# Stepwise changes to a nanobody against a Planctomycetota stress responsive protein

The target was a stress responsive protein from Planctomycetota.

Target sequence: MSEKSVAHMVFFTLKEPSAVAIEKLVNSCQQHLTDHAGVTHFSVGPRGEEFTRPVNNQTYHAGLHVVFENKQAHDEYQVHPRHLAFIEENKASWEKVEIFDSYV

Starting nanobody (the binder), numbered sequentially along its chain: QVQLQESGGGLVQAGGSLRLSCAASGSIFSKYLITWYRQAPGKQREWVATMFTDGDTLYASSVEGRFTLSRDNAKNTVYLQMNSLKPEDTAVYYCNLYKIKGEYWGQGTQVTVSS

Modelled complex:
């Protein structure tokens, strides 16, 4: 039987947030993190600043949303050379990275 | 254009040590992410360790504290020092070099750890 899909949701807080820095991070995600095996959904973009209800988290700068067909695809993604290159390119810019993984 | 050759594998008893080498020809080694993966029969390929271009290293939790990456730029070679080997470390070990517009794999070297 197929395993459940994994929704991998990542929220980046940058040390020096600017529109240019946020766009650079989003473009780096698109360059390195697309086209991985077993991905059924991929999107990335800046935080929507107009969403200001008290229950909205308003502290991050960009969100990355990846759905994997199963845990194996998620695990292979995490250690793939393209993902490692993404970490190297961007890790110095991160104040915090918050990750939420859910079965779906 | 770049060719990778792994070496240093073999048969060793549990608790023993081996040093794997990954030698490259045809390119500047220091411009690549350098990663060791391993694959046991019937299992998916497992990430072992990565050396970033700045020399920082990252290890899988299953090998941290036992395995150490190092690099000799004059010989264009990276080493994986494997200490305190366990039967679970038995696999073919592969070296990968990666940068944007360039990825290379070696053919692998067999490591067998007997109990």
């Amino acid at each position: 039987m197929s395993e459940k899909s994994v929704a991998h949701m990542v929220f980046f807080t940058l040390k020096e947030p600017s529109a240019v820095a946020i766009e650079k991070l989003v473009n780096s995600c698109q360059q390195h993190l697309t086209d991985h095996a077993g991905v059924t959904h991929f999107s990335v973009g800046p935080r929507g600043e107009e969403f200001t209800r008290p229950v909205n988290n308003q502290t991050y700068h960009a969100g990355l949303h990846v759905v994997f067909e199963n845990k194996q695809a998620h695990d292979e993604y995490q250690v793939h050379p393209r993902h490692l290159a993404f970490i190297e390119e961007n890790k110095a810019s991160w104040e915090k990275v918050e990750i939420f993984d859910s079965y779906v | 254009q770049v060719q990778l050759q792994e070496s240093g594998g073999g048969l060793v008893q549990a608790g023993g040590s081996l040093r794997l080498s990954c030698a490259a020809s045809g390119s500047i080694f220091s411009k690549y992410l350098i990663t060791w993966y391993r694959q046991a029969p019937g299992k998916q390929r497992e990430w072992v360790a990565t050396m970033f271009t700045d020399g920082d290293t990252l290890y899988a939790s299953s090998v941290e504290g036992r395995f150490t990456l190092s690099r000799d730029n004059a010989k264009n070679t990276v080493y994986l020092q494997m200490n305190s080997l366990k039967p679970e470390d038995t696999a073919v070990y592969y070296c990968n070099l990666y940068k944007i517009k360039g990825e290379y794999w070696g053919q692998g070297t067999q490591v067998t750890v007997s109990s």

All structures and binding effects here were computed rather than measured, and the predictions may be mistaken.

## 1. Leu33Phe + Thr53Ile

With Leu33Phe + Thr53Ile, predicted affinity decreased sharply, and the starting sequence remained the working design. The binder's Leu33, in CDR1, had packed against the helical target residues Leu84, Ala85 and Glu88, while Thr53 in CDR2 hydrogen-bonded to that glutamate. Phenylalanine may have crowded the helix, and isoleucine has no hydroxyl to offer, but the variant had no reliable pose to check.

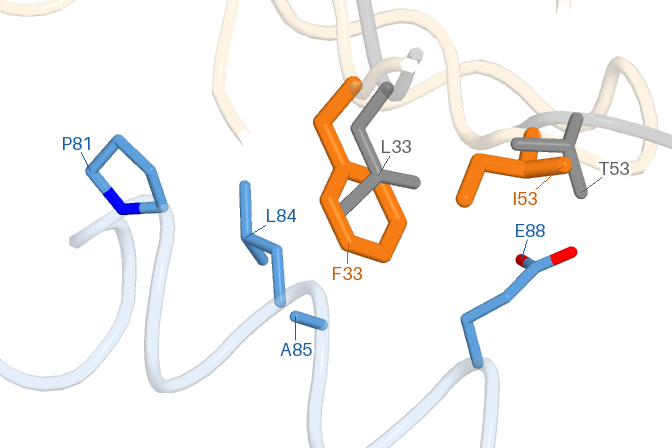
Leu33Phe + Thr53Ile near target Pro81, Leu84, Ala85 and Glu88, with old side chains gray, new ones orange and target residues blue. These views use one predicted model apiece and draw its polar contacts as dashes; the discussion ignores those that don't recur across predictions.

## 2. Phe52Val + Glu103Arg

Phe52Val + Glu103Arg was predicted to bind far worse and could not be placed confidently. In CDR2, Phe52 had rested against target Glu88, which a short valine might not reach. The other replacement reversed a CDR3 charge that only grazed target Pro81, and either could have been responsible.

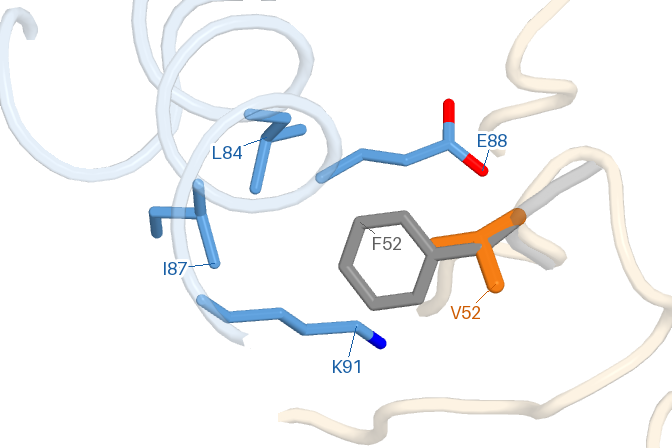
Phe52Val laid onto the earlier pose, beside target Leu84, Ile87, Glu88 and Lys91.

## 3. Leu33Val + Ile100Phe + Glu103Arg

Leu33Val + Ile100Phe + Glu103Arg scored far below the working design, with no dependable pose. Valine shortened the side chain facing target Leu84, Ala85 and Glu88, while phenylalanine added bulk where CDR3's Ile100 had met target His32. Both could have disturbed the fit, and the charge reversal at 103 further clouded the cause.

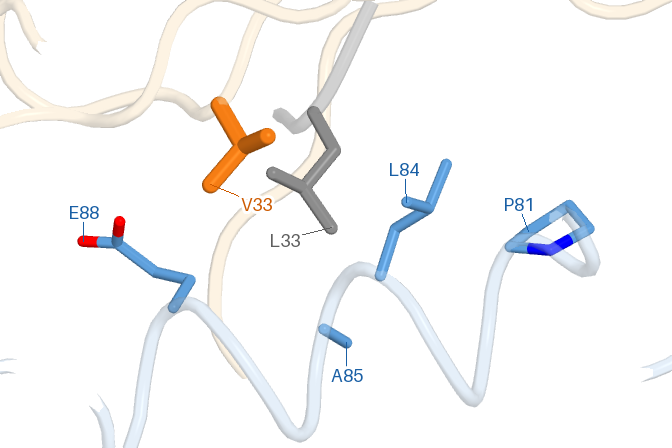
Leu33Val with target Pro81, Leu84, Ala85 and Glu88.

## 4. Thr57Ile + Lys99Arg + Ile100Thr

Thr57Ile + Lys99Arg + Ile100Thr was predicted to improve binding and became the working design. Binder positions 57 (CDR2) and 99 (CDR3) had no stable target contact before or after. The smaller, more polar Thr100 gave up isoleucine's packing on target His32 and only brushed Gln31. These contacts did not explain the gain, and no single replacement could be credited.

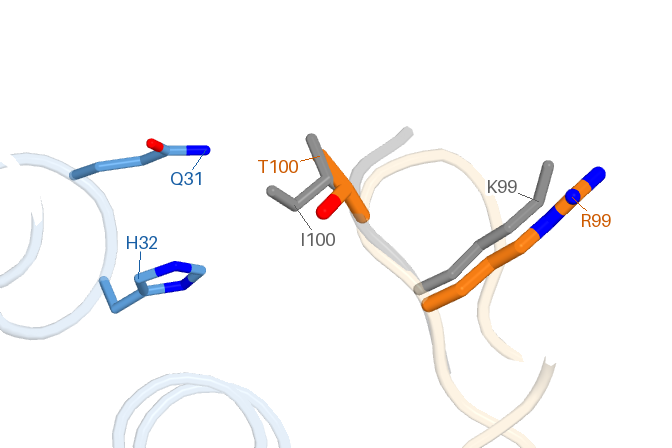
Ile100Thr + Lys99Arg, shown with target Gln31 and His32.

## 5. Asp54Ser + Asp56Glu

The model judged Asp54Ser + Asp56Glu much less likely to bind and found no convincing pose. In the working design, both CDR2 aspartates formed salt bridges with target Lys91, although Asp54 also lay near the like-charged Glu88. Serine removed one charge and glutamate extended the other, plausibly upsetting the pairing with the lysine.

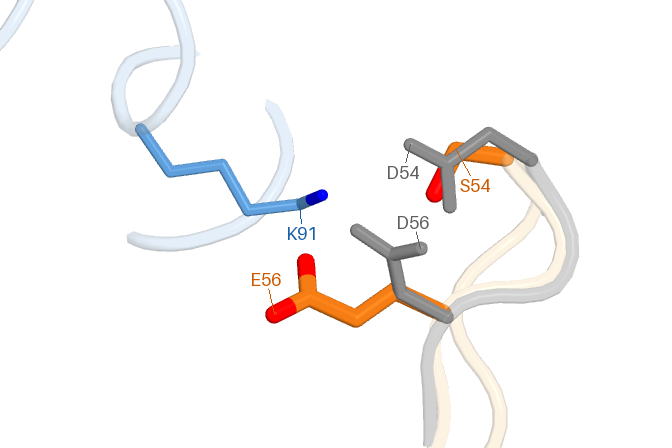
Asp54Ser + Asp56Glu laid onto the earlier pose, near target Lys91.

## 6. Thr35Phe

Predicted affinity increased with Thr35Phe, which was carried forward. Threonine at this CDR1 position had scarcely reached target Leu84, whereas phenylalanine packed against both Pro81 and Leu84, probably filling spare room over a nonpolar patch.

Elsewhere, the binder's Phe52 gained packing on target Leu84, and Thr100 on His32. Framework Tyr37 lost its hydrogen bond to the target's Val79 backbone, and framework Gln44 its packing on Gln72. The added nonpolar contact apparently outweighed those losses.

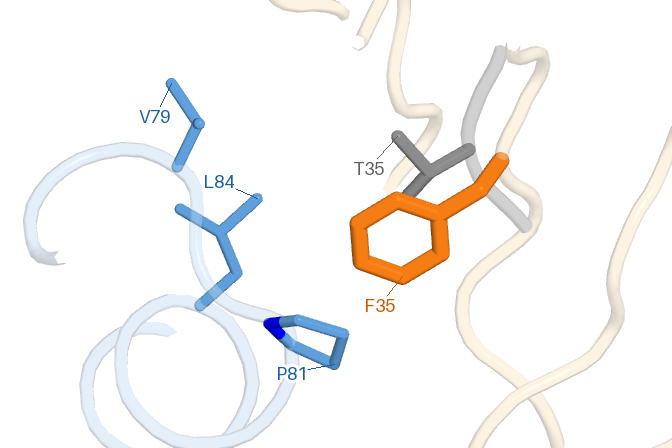
Thr35Phe beside target Val79, Pro81 and Leu84.

## 7. Phe52Leu

Phe52Leu was predicted to impair binding severely, leaving no trustworthy pose. The binder's ring had by now been lying across target Leu84, Ile87 and Glu88. Leucine is also hydrophobic, so the result suggested a need for phenylalanine's size or flat face, consistent with the valine variant in step 2.

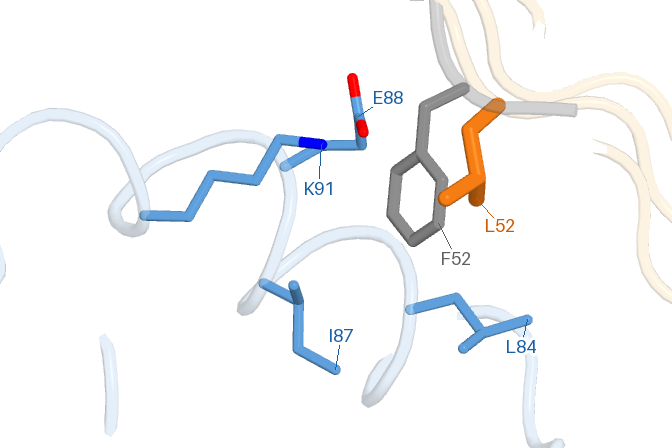
Phe52Leu with target Leu84, Ile87, Glu88 and Lys91.

## 8. Phe35Glu + Tyr98Leu

Phe35Glu + Tyr98Leu scored well below the working design, and its placement was uncertain. The binder lost Phe35's ring over target Pro81 and Leu84, along with that of CDR3's Tyr98 over Pro81, Arg82 and Ala85. Burying glutamate against nonpolar residues would be costly, though the shorter leucine may also have contributed.

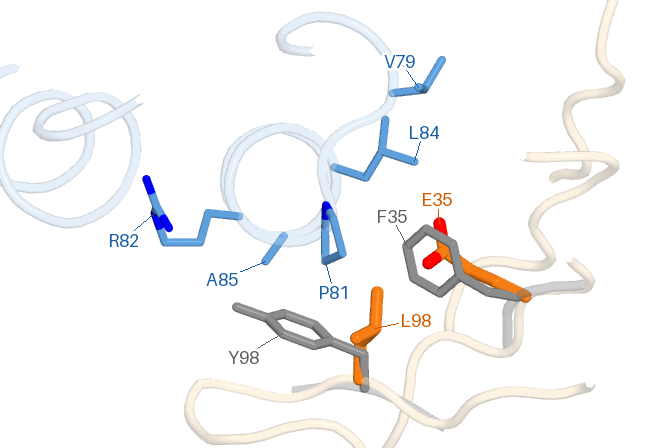
Tyr98Leu + Phe35Glu laid onto the earlier pose, with target Val79, Pro81, Arg82, Leu84 and Ala85.

## 9. Thr53Ser

Thr53Ser left predicted affinity essentially unchanged and was not kept. Threonine had both packed on and hydrogen-bonded to target Glu88. Serine lost the packing but bonded through its side chain and also through the backbone, while binder Asp54 no longer sat close to Glu88. Threonine's methyl group therefore seemed dispensable.

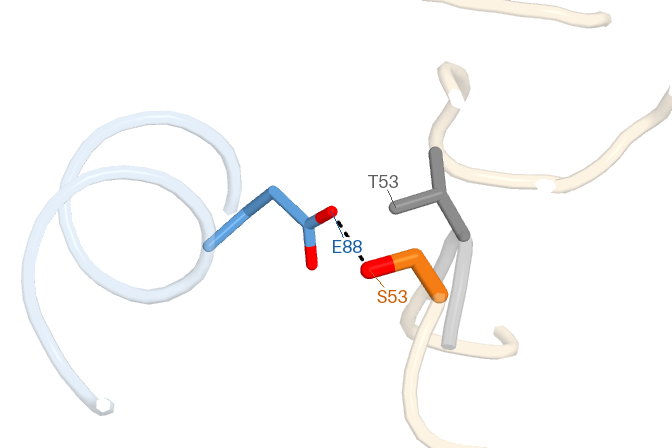
Thr53Ser next to target Glu88.

## 10. Asp56Tyr

The Asp56Tyr variant was predicted to bind worse. Aspartate's salt bridge to target Lys91 disappeared, and the neutral tyrosine found no lasting contact in exchange. This isolated replacement suggested that the negative charge at binder position 56 was useful.

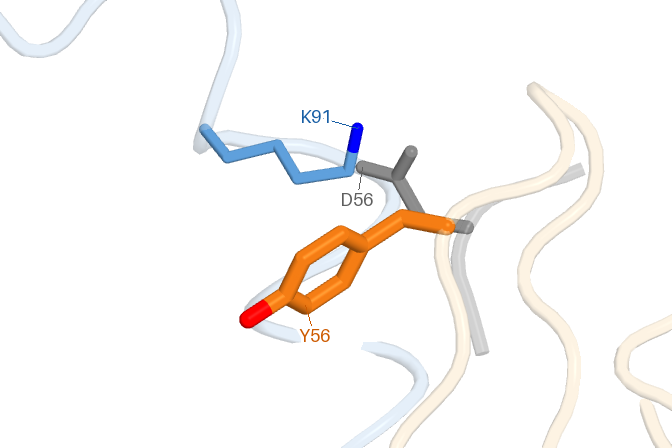
Asp56Tyr near target Lys91.

## 11. Tyr98Thr

Tyr98Thr brought a large decrease in predicted affinity, and no pose was well supported. A small, branched threonine probably could not span target Pro81, Arg82 and Ala85 as tyrosine had, even though it too carries a hydroxyl.

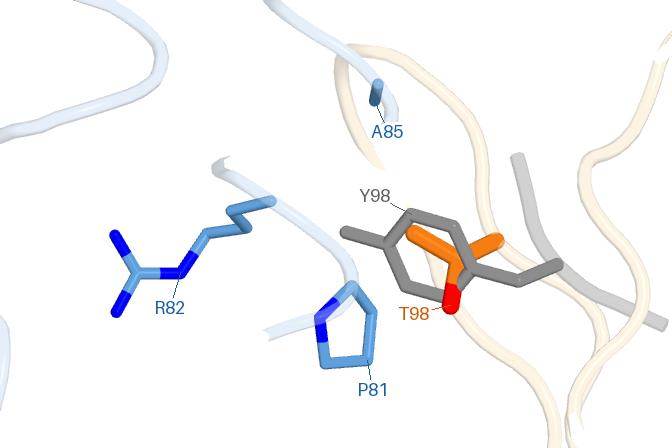
Tyr98Thr with target Pro81, Arg82 and Ala85.

## 12. Tyr98Trp

Tyr98Trp scored about level with the working design, so tyrosine stayed. Tryptophan covered the same target residues, Pro81, Arg82 and Ala85, although binder Thr100 lost its packing on His32. A broad aromatic face seemed to matter more here than tyrosine's hydroxyl.

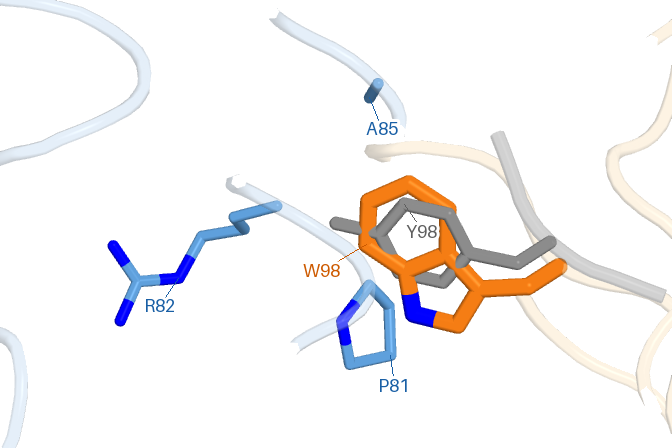
Tyr98Trp beside target Pro81, Arg82 and Ala85.

## 13. Tyr98Met

Tyr98Met made the nanobody far less likely to bind, by the model, and its pose was unresolved. Methionine is long and nonpolar, but flexible. It apparently could not substitute for a rigid ring against target Pro81, Arg82 and Ala85.

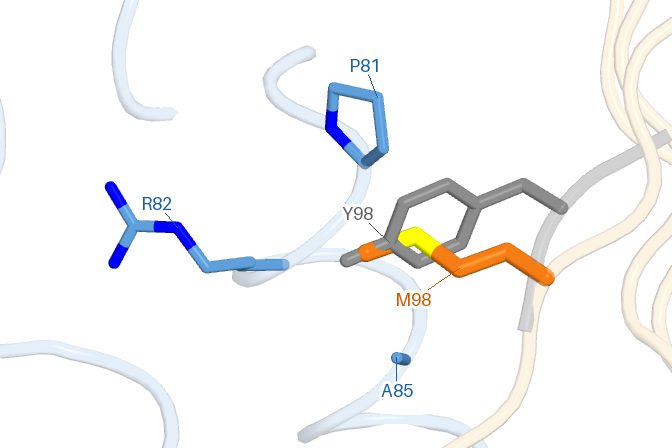
Tyr98Met near target Pro81, Arg82 and Ala85.

## 14. Thr50Val

With Thr50Val, predicted affinity decreased. Both side chains at this CDR2 position packed on target Leu84, so the contacts did not explain the drop. Valine is nearly the same shape as threonine, which left the missing hydroxyl as a possible cause.

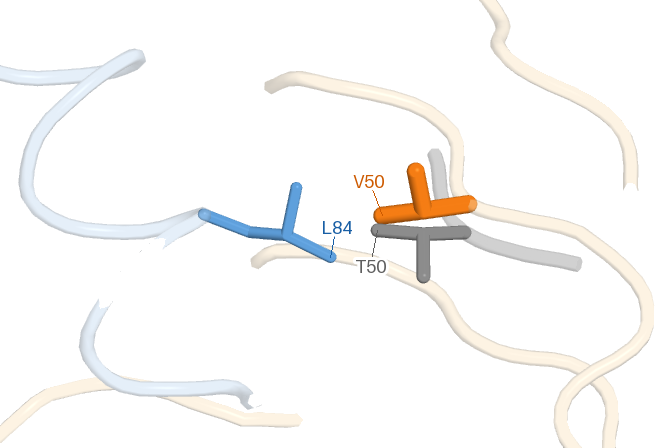
Thr50Val next to target Leu84.

## 15. Leu58Arg + Tyr98Arg

Leu58Arg + Tyr98Arg was predicted to bind much worse, with no credible pose. Leu58, in CDR2, had made only glancing contact with target Leu84. Arginine at 98 removed the aromatic ring and would have put a positive charge near target Arg82, a plausible cause, though not one separated from the change at 58.

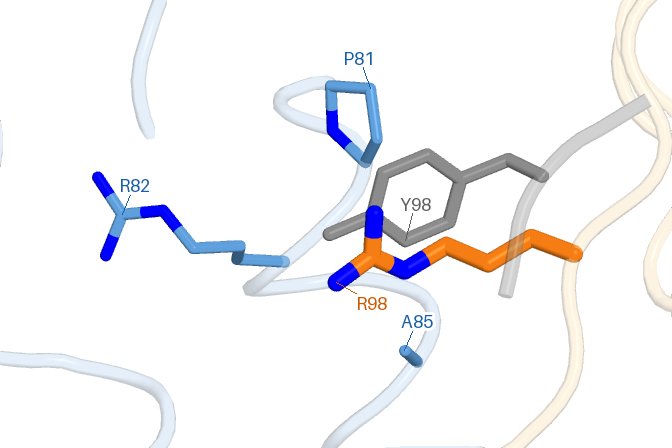
Tyr98Arg with target Pro81, Arg82 and Ala85.

## 16. Phe29Val + Phe35Thr + Thr100Ile

Phe29Val + Phe35Thr + Thr100Ile scored below the working design. Position 29 in CDR1 had no consistent target contact either way, and Ile100 packed on target His32 as threonine had. Thr35 lost the packing on target Pro81 and hardly touched Leu84.

The framework contacts of Tyr37 with target Val79 and Gln44 with Gln72 returned, evidently without compensating. This mirrored step 6, suggesting that losing Phe35 accounted for at least part of the decline.

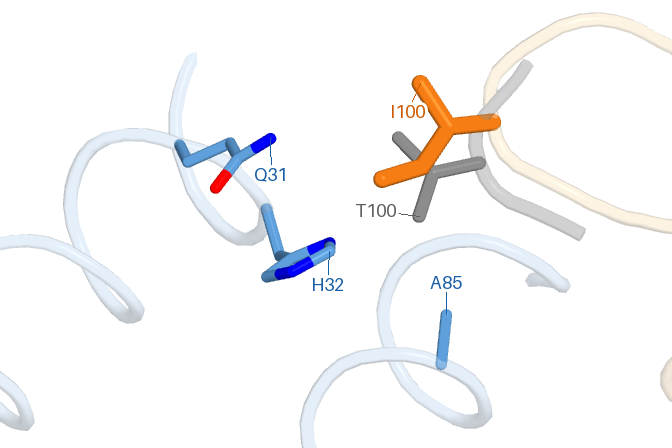
Thr100Ile near target Gln31, His32 and Ala85.

## 17. Asp54Ala + Leu58Asn + Tyr98His

Asp54Ala + Leu58Asn + Tyr98His was predicted to impair binding greatly, and the variant lacked a reliable pose. Alanine could not keep Asp54's salt bridge to target Lys91, and asparagine put a polar group near target Leu84. Histidine offered a smaller, more polar ring to target Pro81, Arg82 and Ala85. Their individual effects could not be distinguished.

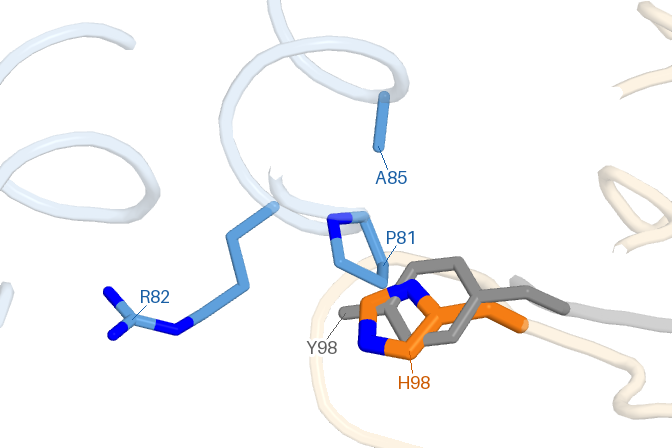
Tyr98His with target Pro81, Arg82 and Ala85.

## 18. Thr53Ser + Lys101Gly

Thr53Ser + Lys101Gly was predicted to bind better and became the working design. As in step 9, Ser53 hydrogen-bonded to target Glu88 through side chain and backbone, and Asp54 was no longer near that glutamate. Position 101 in CDR3 held no steady target contact as lysine or glycine, but its neighbor Thr100 gained a hydrogen bond to target Glu89.

Since Thr53Ser alone had been neutral, the gain pointed to Lys101Gly, alone or together with the serine. Glycine's backbone freedom may have let the loop bring Thr100 into place.

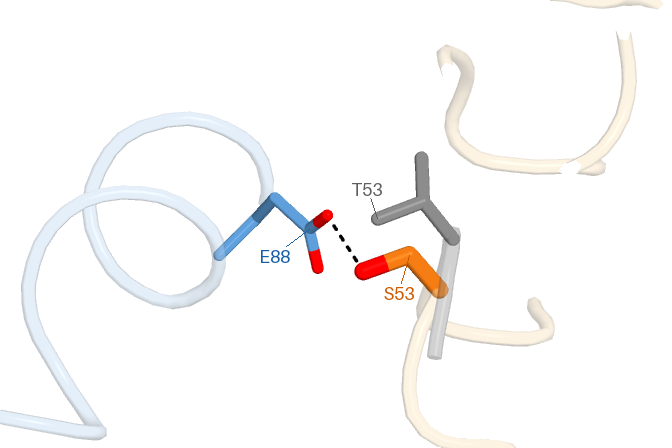
Thr53Ser beside target Glu88.

## 19. Leu33His

Predicted affinity fell steeply with Leu33His, and the replacement was discarded. Leucine had packed on target Leu84, Ala85 and Glu88. Histidine kept Ala85, but otherwise packed on and hydrogen-bonded to Glu89 in a shifted pose.

The binder's Phe35 and Thr50 lost target Leu84, and framework Trp47 lost Val79. New packing appeared, of Phe35 on target Arg82 and of Trp47 and Phe52 on Pro81. These gains apparently could not repay the disruption around Leu84.

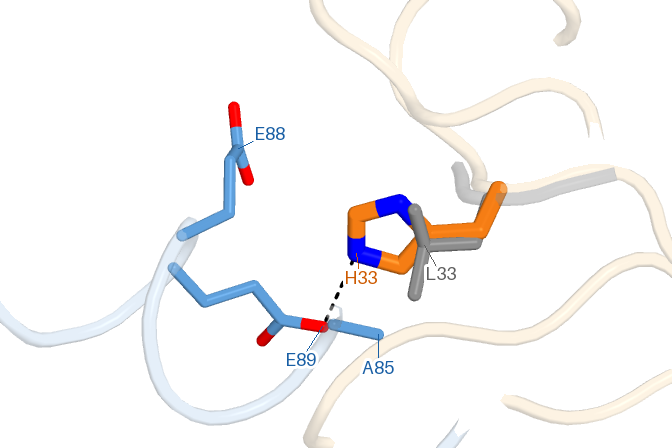
Leu33His with target Ala85, Glu88 and Glu89, the old binder laid onto the new pose.

## The final design and what the target wants

The best design came from step 18 and carried Thr35Phe + Thr53Ser + Thr57Ile + Lys99Arg + Ile100Thr + Lys101Gly. It was predicted to bind far better than the start, with moderate confidence in the modelled interface.

Final sequence: QVQLQESGGGLVQAGGSLRLSCAASGSIFSKYLIFWYRQAPGKQREWVATMFSDGDILYASSVEGRFTLSRDNAKNTVYLQMNSLKPEDTAVYYCNLYRTGGEYWGQGTQVTVSS

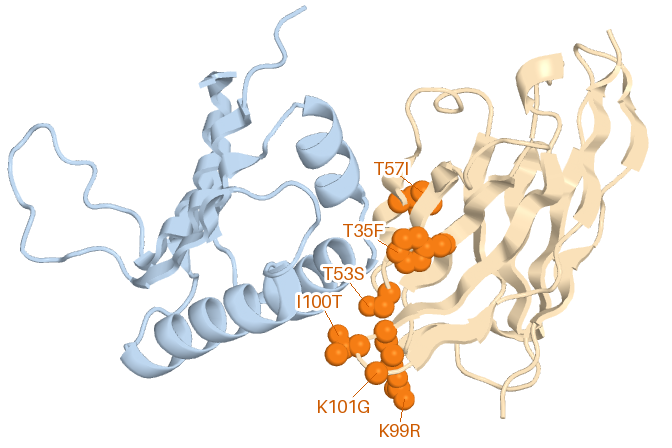
The whole final complex, with the target pale blue, the binder pale orange and side chains that differ from the start as orange spheres.

The predictions favored close packing on the target's helical surface around Pro81, Leu84 and Ala85. On the binder, that meant leucine at 33, phenylalanine at 35 and 52, threonine at 50, and a large aromatic, tyrosine or tryptophan, at 98. Framework Trp47 covered target Val79 but was never varied.

Around this core, the favored design matched polar groups to the target's charges: serine at 53 for Glu88 (threonine did about as well when compared alone), aspartates at 54 and 56 for Lys91, and Thr100 for Glu89, with glycine beside it at 101. Asp56 had the more direct support of the aspartates, because position 54 was never changed alone.

The predictions argued against trading the rings at 52 or 98 for smaller or flexible side chains, placing histidine at 33 or valine at 50, and giving up the charge at 56. Above all, they favored keeping the packing around target Leu84 intact, even when a replacement offered a new hydrogen bond elsewhere.